Student: A tyrosine sits in a loop of this site, near a short helix and an alanine-rich stretch. The target is a CinA family protein from Alteromonadaceae, possibly just one domain.

Target sequence: MTYLKENTKTALESIAQFCIEKELSVSCAESCTAGGIAYALTEIEGASSWFKESYVTYANSAKMHLVYVDEEILNKHGAVSEQTVVAMVKGCCARAAADIGISVSGIAGPGGGSEEKPVGTVWFAWSVAGEVVTAKQIFPGDRTAVRQAAIDFAITELAQQLIRR

Starting 90-residue minibinder: MSLKEQFLKRQEAFDDPKLKVFFEMIYSPLRFQKLEDGKPLDHAEFDEAAAEVRRRWNEENRDLPSLPITDEEFEAVMERLADIFEEMKQ

Folding the sequences together gives this model.
Amino acid sequence: MTYLKENTKTALESIAQFCIEKELSVSCAESCTAGGIAYALTEIEGASSWFKESYVTYANSAKMHLVYVDEEILNKHGAVSEQTVVAMVKGCCARAAADIGISVSGIAGPGGGSEEKPVGTVWFAWSVAGEVVTAKQIFPGDRTAVRQAAIDFAITELAQQLIRR
Amino acid sequence: MSLKEQFLKRQEAFDDPKLKVFFEMIYSPLRFQKLEDGKPLDHAEFDEAAAEVRRRWNEENRDLPSLPITDEEFEAVMERLADIFEEMKQ
Repeated sequence: MTYLKENTKTALESIAQFCIEKELSVSCAESCTAGGIAYALTEIEGASSWFKESYVTYANSAKMHLVYVDEEILNKHGAVSEQTVVAMVKGCCARAAADIGISVSGIAGPGGGSEEKPVGTVWFAWSVAGEVVTAKQIFPGDRTAVRQAAIDFAITELAQQLIRR
Repeated sequence: MSLKEQFLKRQEAFDDPKLKVFFEMIYSPLRFQKLEDGKPLDHAEFDEAAAEVRRRWNEENRDLPSLPITDEEFEAVMERLADIFEEMKQ
């Protein structure tokens, strides 16, 4: 886990233990993080027992095709929105038959921001047994920093949600 | 056949992506509860839980004309879930 924060490494171990003990699986739908969450999840030895597949949904058409996001949601709310990450996480869990899902969509920059959604804006959703929780963050830094912060946040927040169960 | 394999087989019967997602939103919490509690699923609790998921789904999507679940769609989903429930009793 060469570039993962220490807290992220601990979170990965907690997620793996939870999934192995309860025989649960994880999938994810990633836009701006472009597979970085899946890469981090698979750093844990034995991850193949609880992580089978995930989806890089970088374009809106990929969100529709791969994880079943309805076009009306994208047209009405845009790709970086609570509604879109909720649809993404539900879709990836359905497609992968996963008990747990993570979805991420955001604006890593340097372009693509607006006053309402500045560069660094990232929406998240987590689904655990069909219960969906969302969050929005605005991360500082350049494109690489925003993407790395999003990966760390997605993983550490999932681990905290599993601990509370 | 494992619970996961039964779920995949039943979910693959739907052509409509909306119904695949809706089925998951009903099945996942029921599957998770069975794994935690070890108790068999009761048809009445099953029907009530599914109706509540439909109600919330339709509320969340009321402004998106293609997304609410119709009576015919709900019946199709419930038929598939009932088949899985019956197989779990065997």

Tutor: That is target Tyr68. Every structure and outcome here is computed, not measured in a lab. Each round mutates the best binder so far, the parent sequence.

Student: If phenylalanine 32 to glutamate and leucine 67 to phenylalanine are the only changes, does binding stay the same?

Tutor: No, predicted binding falls sharply. Binder Phe32 packs on target Leu24, Ala129 and Arg165, and Leu67 on target Asp70 and Ile73. The variant has no reliable placement. A charge may suit that greasy patch poorly, but either mutation could be responsible.

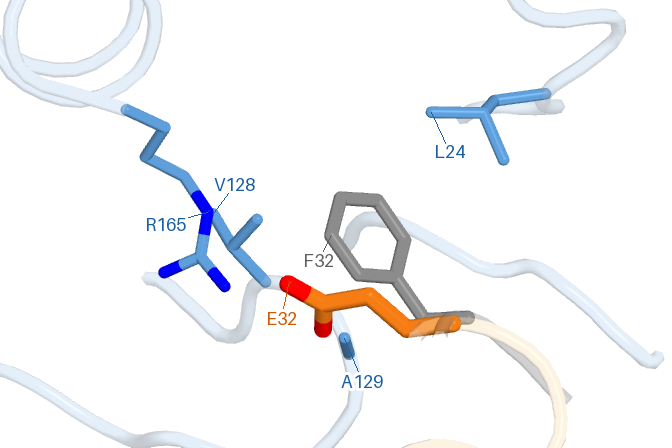
Phenylalanine 32 to glutamate, overlaid on the parent pose near target Leu24, Ala129 and Arg165, with the old side chain gray, the new orange and the target blue. The close-ups each come from a single predicted structure, whose polar contacts are dashed; a bond that most other predictions lack is treated as absent in the text.

Student: Is arginine 62 to glycine a gain, a loss or neutral?

Tutor: A predicted loss. Neither version of this loop residue holds a target contact, so contacts don't explain it. Glycine may loosen the loop.

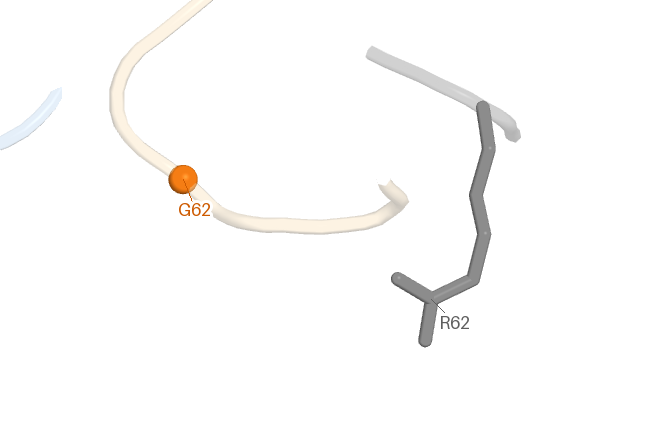
Arginine 62 to glycine, with the parent overlaid on the new pose and no target residue nearby.

Student: Are proline 29 to isoleucine and glutamate 60 to glutamine beneficial?

Tutor: No, they are predicted to be very detrimental. Binder Pro29 rests on target Ala129, which isoleucine only grazes. At binder position 60, a salt bridge to target Lys90 becomes a hydrogen bond. Losing that charge pairing may matter, though it isn't tested alone.

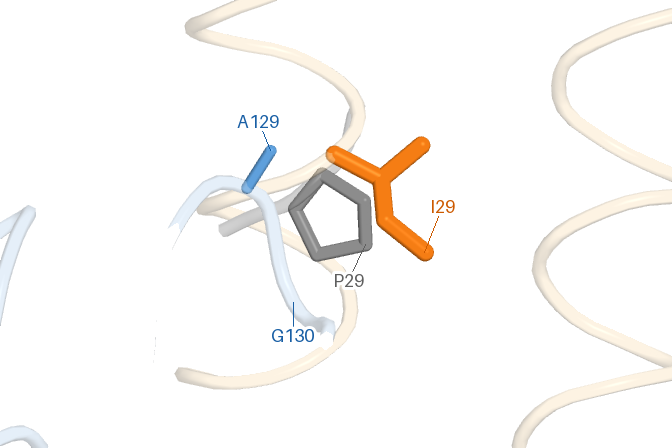
Proline 29 to isoleucine beside target Ala129 and Gly130.

Student: With proline 29 to tryptophan and proline 65 to arginine, binding matches the parent sequence. True or false?

Tutor: True, roughly, as modelled. Binder Trp29 gives up the contact with target Ala129, while the backbone of Arg65 hydrogen-bonds to target Glu72, which proline only brushes. Pro29's packing seems dispensable, or is offset here. Neither mutation is kept.

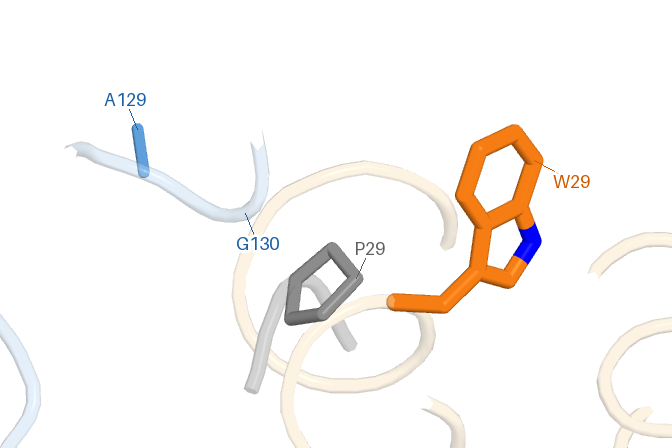
Proline 29 to tryptophan, with target Ala129 and Gly130.

Student: Do glutamine 11 to tyrosine and phenylalanine 32 to aspartate make the binder less sticky?

Tutor: Yes, far less in the prediction, with no convincing pose. The pair replaces both a hydrogen bond donor to the backbone of target Ala94 and the ring on target Leu24. An acid at binder position 32 again accompanies a collapse, again with a second mutation.

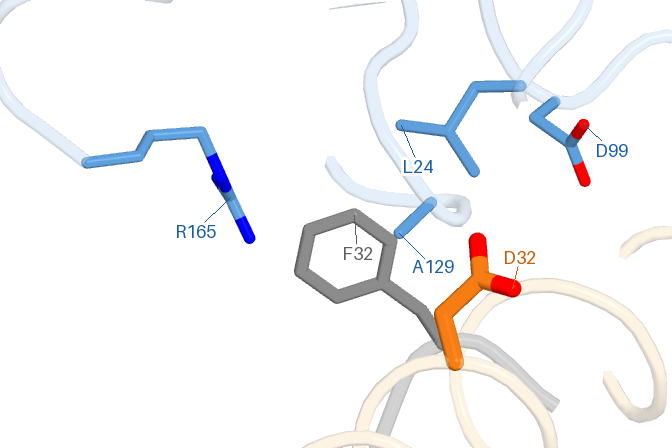
Phenylalanine 32 to aspartate, overlaid on the parent pose near target Leu24, Asp99, Ala129 and Arg165.

Student: Would proline 17 to valine with serine 66 to glycine leave binding unchanged?

Tutor: No, it is expected to drop steeply, and the pose becomes uncertain. In the parent sequence, Pro17 lies against target Tyr68 and Ser66 hydrogen-bonds to target Glu72. Proline rings stack well on aromatics, and glycine has no hydroxyl, so either change could hurt.

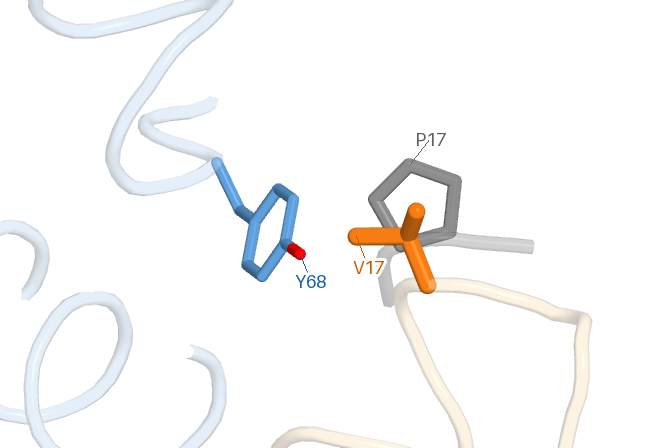
Proline 17 to valine beside target Tyr68.

Student: How would you label leucine 8 to isoleucine with proline 65 to arginine?

Tutor: As a computed loss. Faint contacts from binder Leu8 to target Ala97 and from Pro65 to target Glu72 disappear. Arg65 doesn't repeat its earlier hydrogen bond, so that bond looks unreliable. Such small changes hardly explain the result.

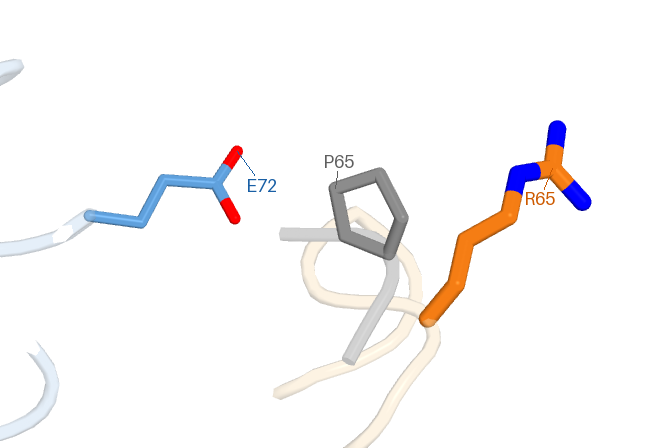
Proline 65 to arginine, with target Glu72.

Student: Does serine 28 to proline help engage the target?

Tutor: No, it is predicted to be inconsequential. Both residues, in the binder's second helix, pack on target Ala129. Binder Tyr27 gains a hydrogen bond to target Asp99 while Arg31 loses its salt bridge there, perhaps an even trade. Serine stays.

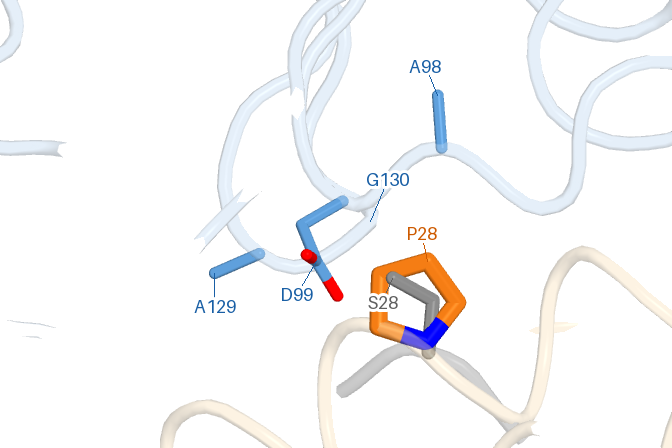
Serine 28 to proline near target Asp99, Ala129 and Gly130.

Student: Serine 28 to leucine with arginine 31 to lysine binds about like the parent sequence. True or false?

Tutor: False, it is predicted to bind better, and becomes the parent sequence. Binder Leu28 reaches target Gly130 as well as Ala129, Lys31 keeps the salt bridge to target Asp99, and Glu36 gains one to target Arg165. Leucine plausibly covers this small-residue loop better, but the mutations share the credit.

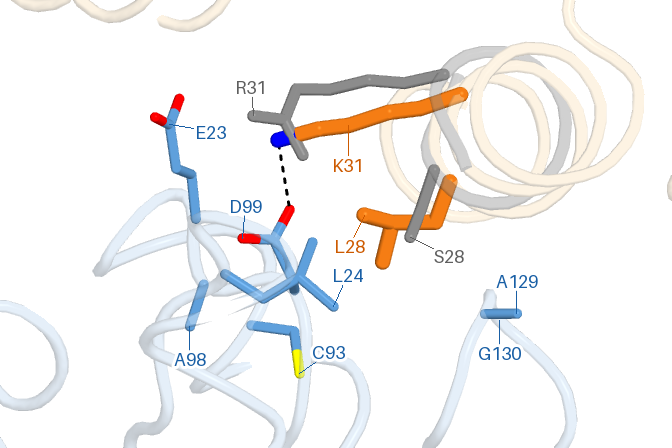
Serine 28 to leucine and arginine 31 to lysine near target Leu24, Asp99, Ala129 and Gly130.

Student: Is the binder less sticky with leucine 28 to valine and phenylalanine 32 to leucine?

Tutor: Yes, much less as modelled, and it finds no dependable pose. Both side chains shrink, one over target Ala129 and Gly130, the other over target Leu24, Asp99 and Ala129. Staying hydrophobic apparently isn't enough, and size or shape may count too.

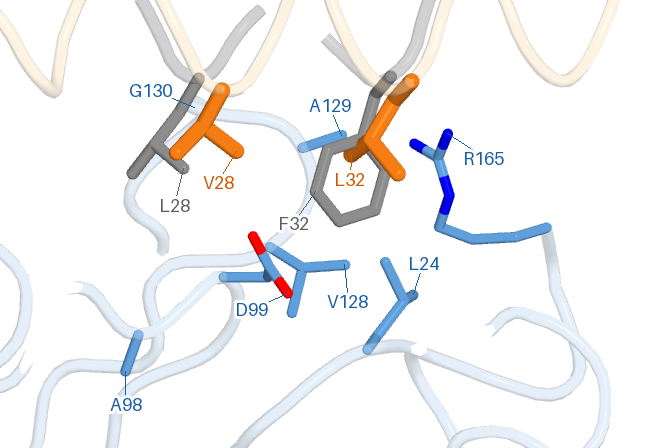
Leucine 28 to valine and phenylalanine 32 to leucine near target Leu24, Val128, Ala129 and Gly130.

Student: If glutamine 11 to leucine is the only difference, does binding hold steady?

Tutor: No, the prediction is that it decreases. Glutamine, in the binder's first helix, hydrogen-bonds to the backbone of target Ala94. Leucine cannot, and just skims target Ala94 and Arg95. This position probably prefers a donor.

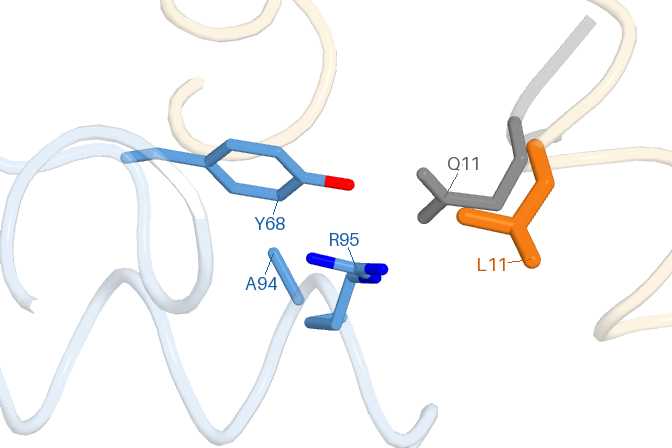
Glutamine 11 to leucine near target Tyr68, Ala94 and Arg95.

Student: Gain, loss or neutral for leucine 28 to proline with arginine 56 to glutamine?

Tutor: A large predicted loss, without a trustworthy pose. The pair removes leucine's packing on target Ala129 and Gly130, and the charge that pairs binder Arg56 with target Glu131. Proline was tolerated in place of serine, so proline itself may not be the whole cause.

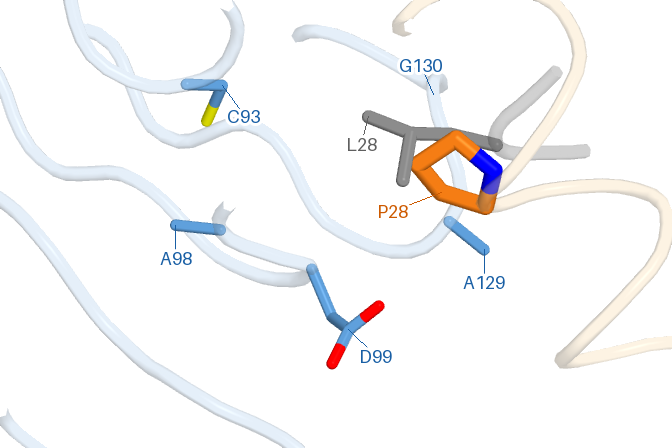
Leucine 28 to proline near target Asp99, Ala129 and Gly130.

Student: Can leucine 64 to arginine be considered beneficial?

Tutor: No, it is computed to be strongly detrimental, leaving the placement unresolved. Leu64, in a binder loop, packs on target Glu72 and Ile73. Arginine might seem a match for the glutamate, but this spot likely needs nonpolar packing, and target Lys76 nearby could repel it.

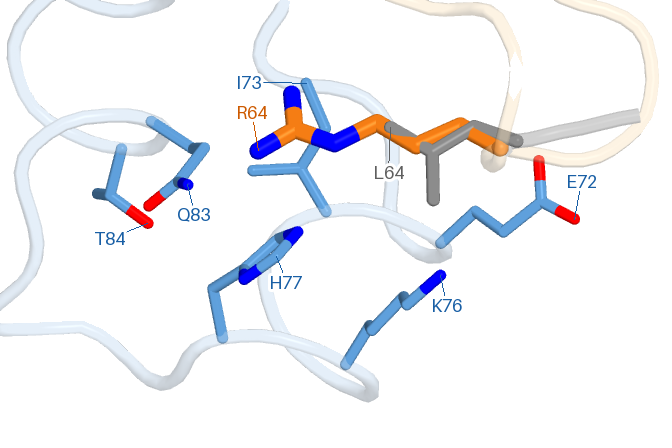
Leucine 64 to arginine, overlaid on the parent pose near target Glu72, Ile73, Lys76 and His77.

Student: Glutamate 24 to histidine with leucine 64 to isoleucine leaves binding about equal. True or false?

Tutor: False, predicted binding improves, and both are carried forward. Binder Glu24 only packs on target Ala94. Histidine packs on target Cys93, Ala94 and Ala97, and hydrogen-bonds to the backbone of Cys93 and Ala98. Binder Ile64 preserves leucine's contacts. Histidine, able to donate to backbone carbonyls, looks the likelier contributor, though it isn't isolated.

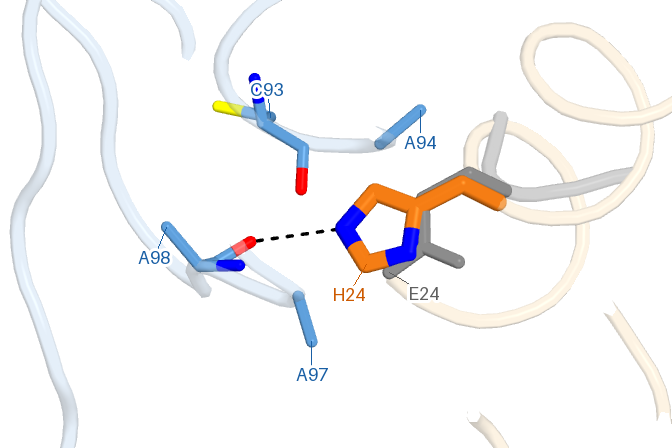
Glutamate 24 to histidine beside target Cys93, Ala94, Ala97 and Ala98.

Student: Do valine 21 to isoleucine and leucine 67 to methionine reduce stickiness?

Tutor: Yes, in the prediction. Binder Ile21 adds target Gly91 to valine's contacts with Tyr68, Lys90 and Ala94. Binder Met67 keeps target Asp70 but loses Ile73. That lost packing may be the cost, or isoleucine may crowd its site.

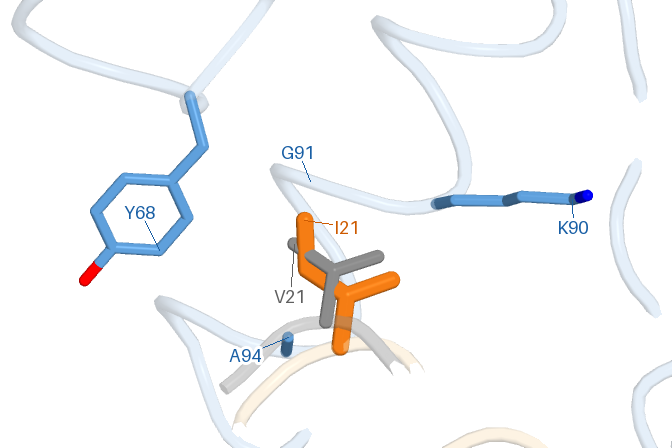
Valine 21 to isoleucine among target Tyr68, Lys90, Gly91 and Ala94.

Student: With glutamine 11 to lysine alone, does binding remain the same?

Tutor: No, it is predicted to increase, and lysine is kept. In this parent sequence, Gln11 only grazes target Ala94, whereas lysine restores the hydrogen bond to its backbone. A long, positive donor plausibly suits carbonyls at the end of a target helix. Binder Tyr27 also gains a hydrogen bond to target Asp99.

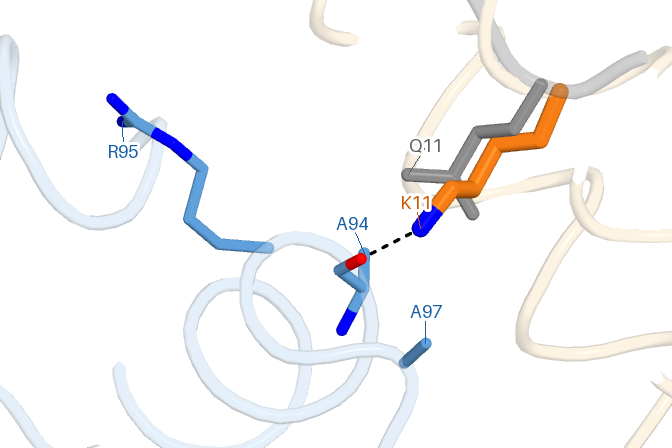
Glutamine 11 to lysine near target Ala94, Arg95 and Ala97.

Student: Which design is best overall, and what does this target want?

Tutor: That latest one, which carries Lys11, His24, Leu28, Lys31 and Ile64. It has a confident modelled interface and is predicted to bind far better than the start.

Final sequence: MSLKEQFLKRKEAFDDPKLKVFFHMIYLPLKFQKLEDGKPLDHAEFDEAAAEVRRRWNEENRDIPSLPITDEEFEAVMERLADIFEEMKQ

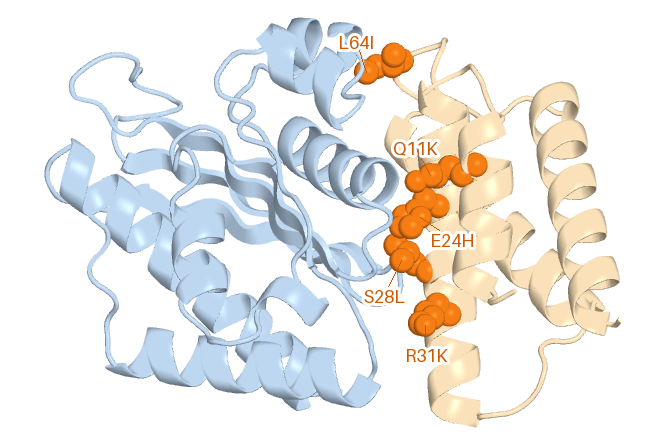
The final complex, with the target pale blue, the binder pale orange and side chains that differ from the start as orange spheres.

The predictions favor hydrogen bond donors facing the target backbone from Cys93 to Ala98, supplied by binder Lys11 and His24. They favor hydrophobic cover too: binder Leu28 and Phe32 over target Ala129, Gly130 and Leu24, and binder Ile64 and Leu67 against target Ile73. Binder Pro17 and Val21 on target Tyr68 look worth keeping, as do the charges of binder Glu60 and Arg56, opposite target Lys90 and Glu131, though that evidence comes from paired mutations.

In the binder, the predictions argue against arginine at 64, leucine at 11 and glycine at 62, each tested alone, and more tentatively against acidic or smaller side chains at 32.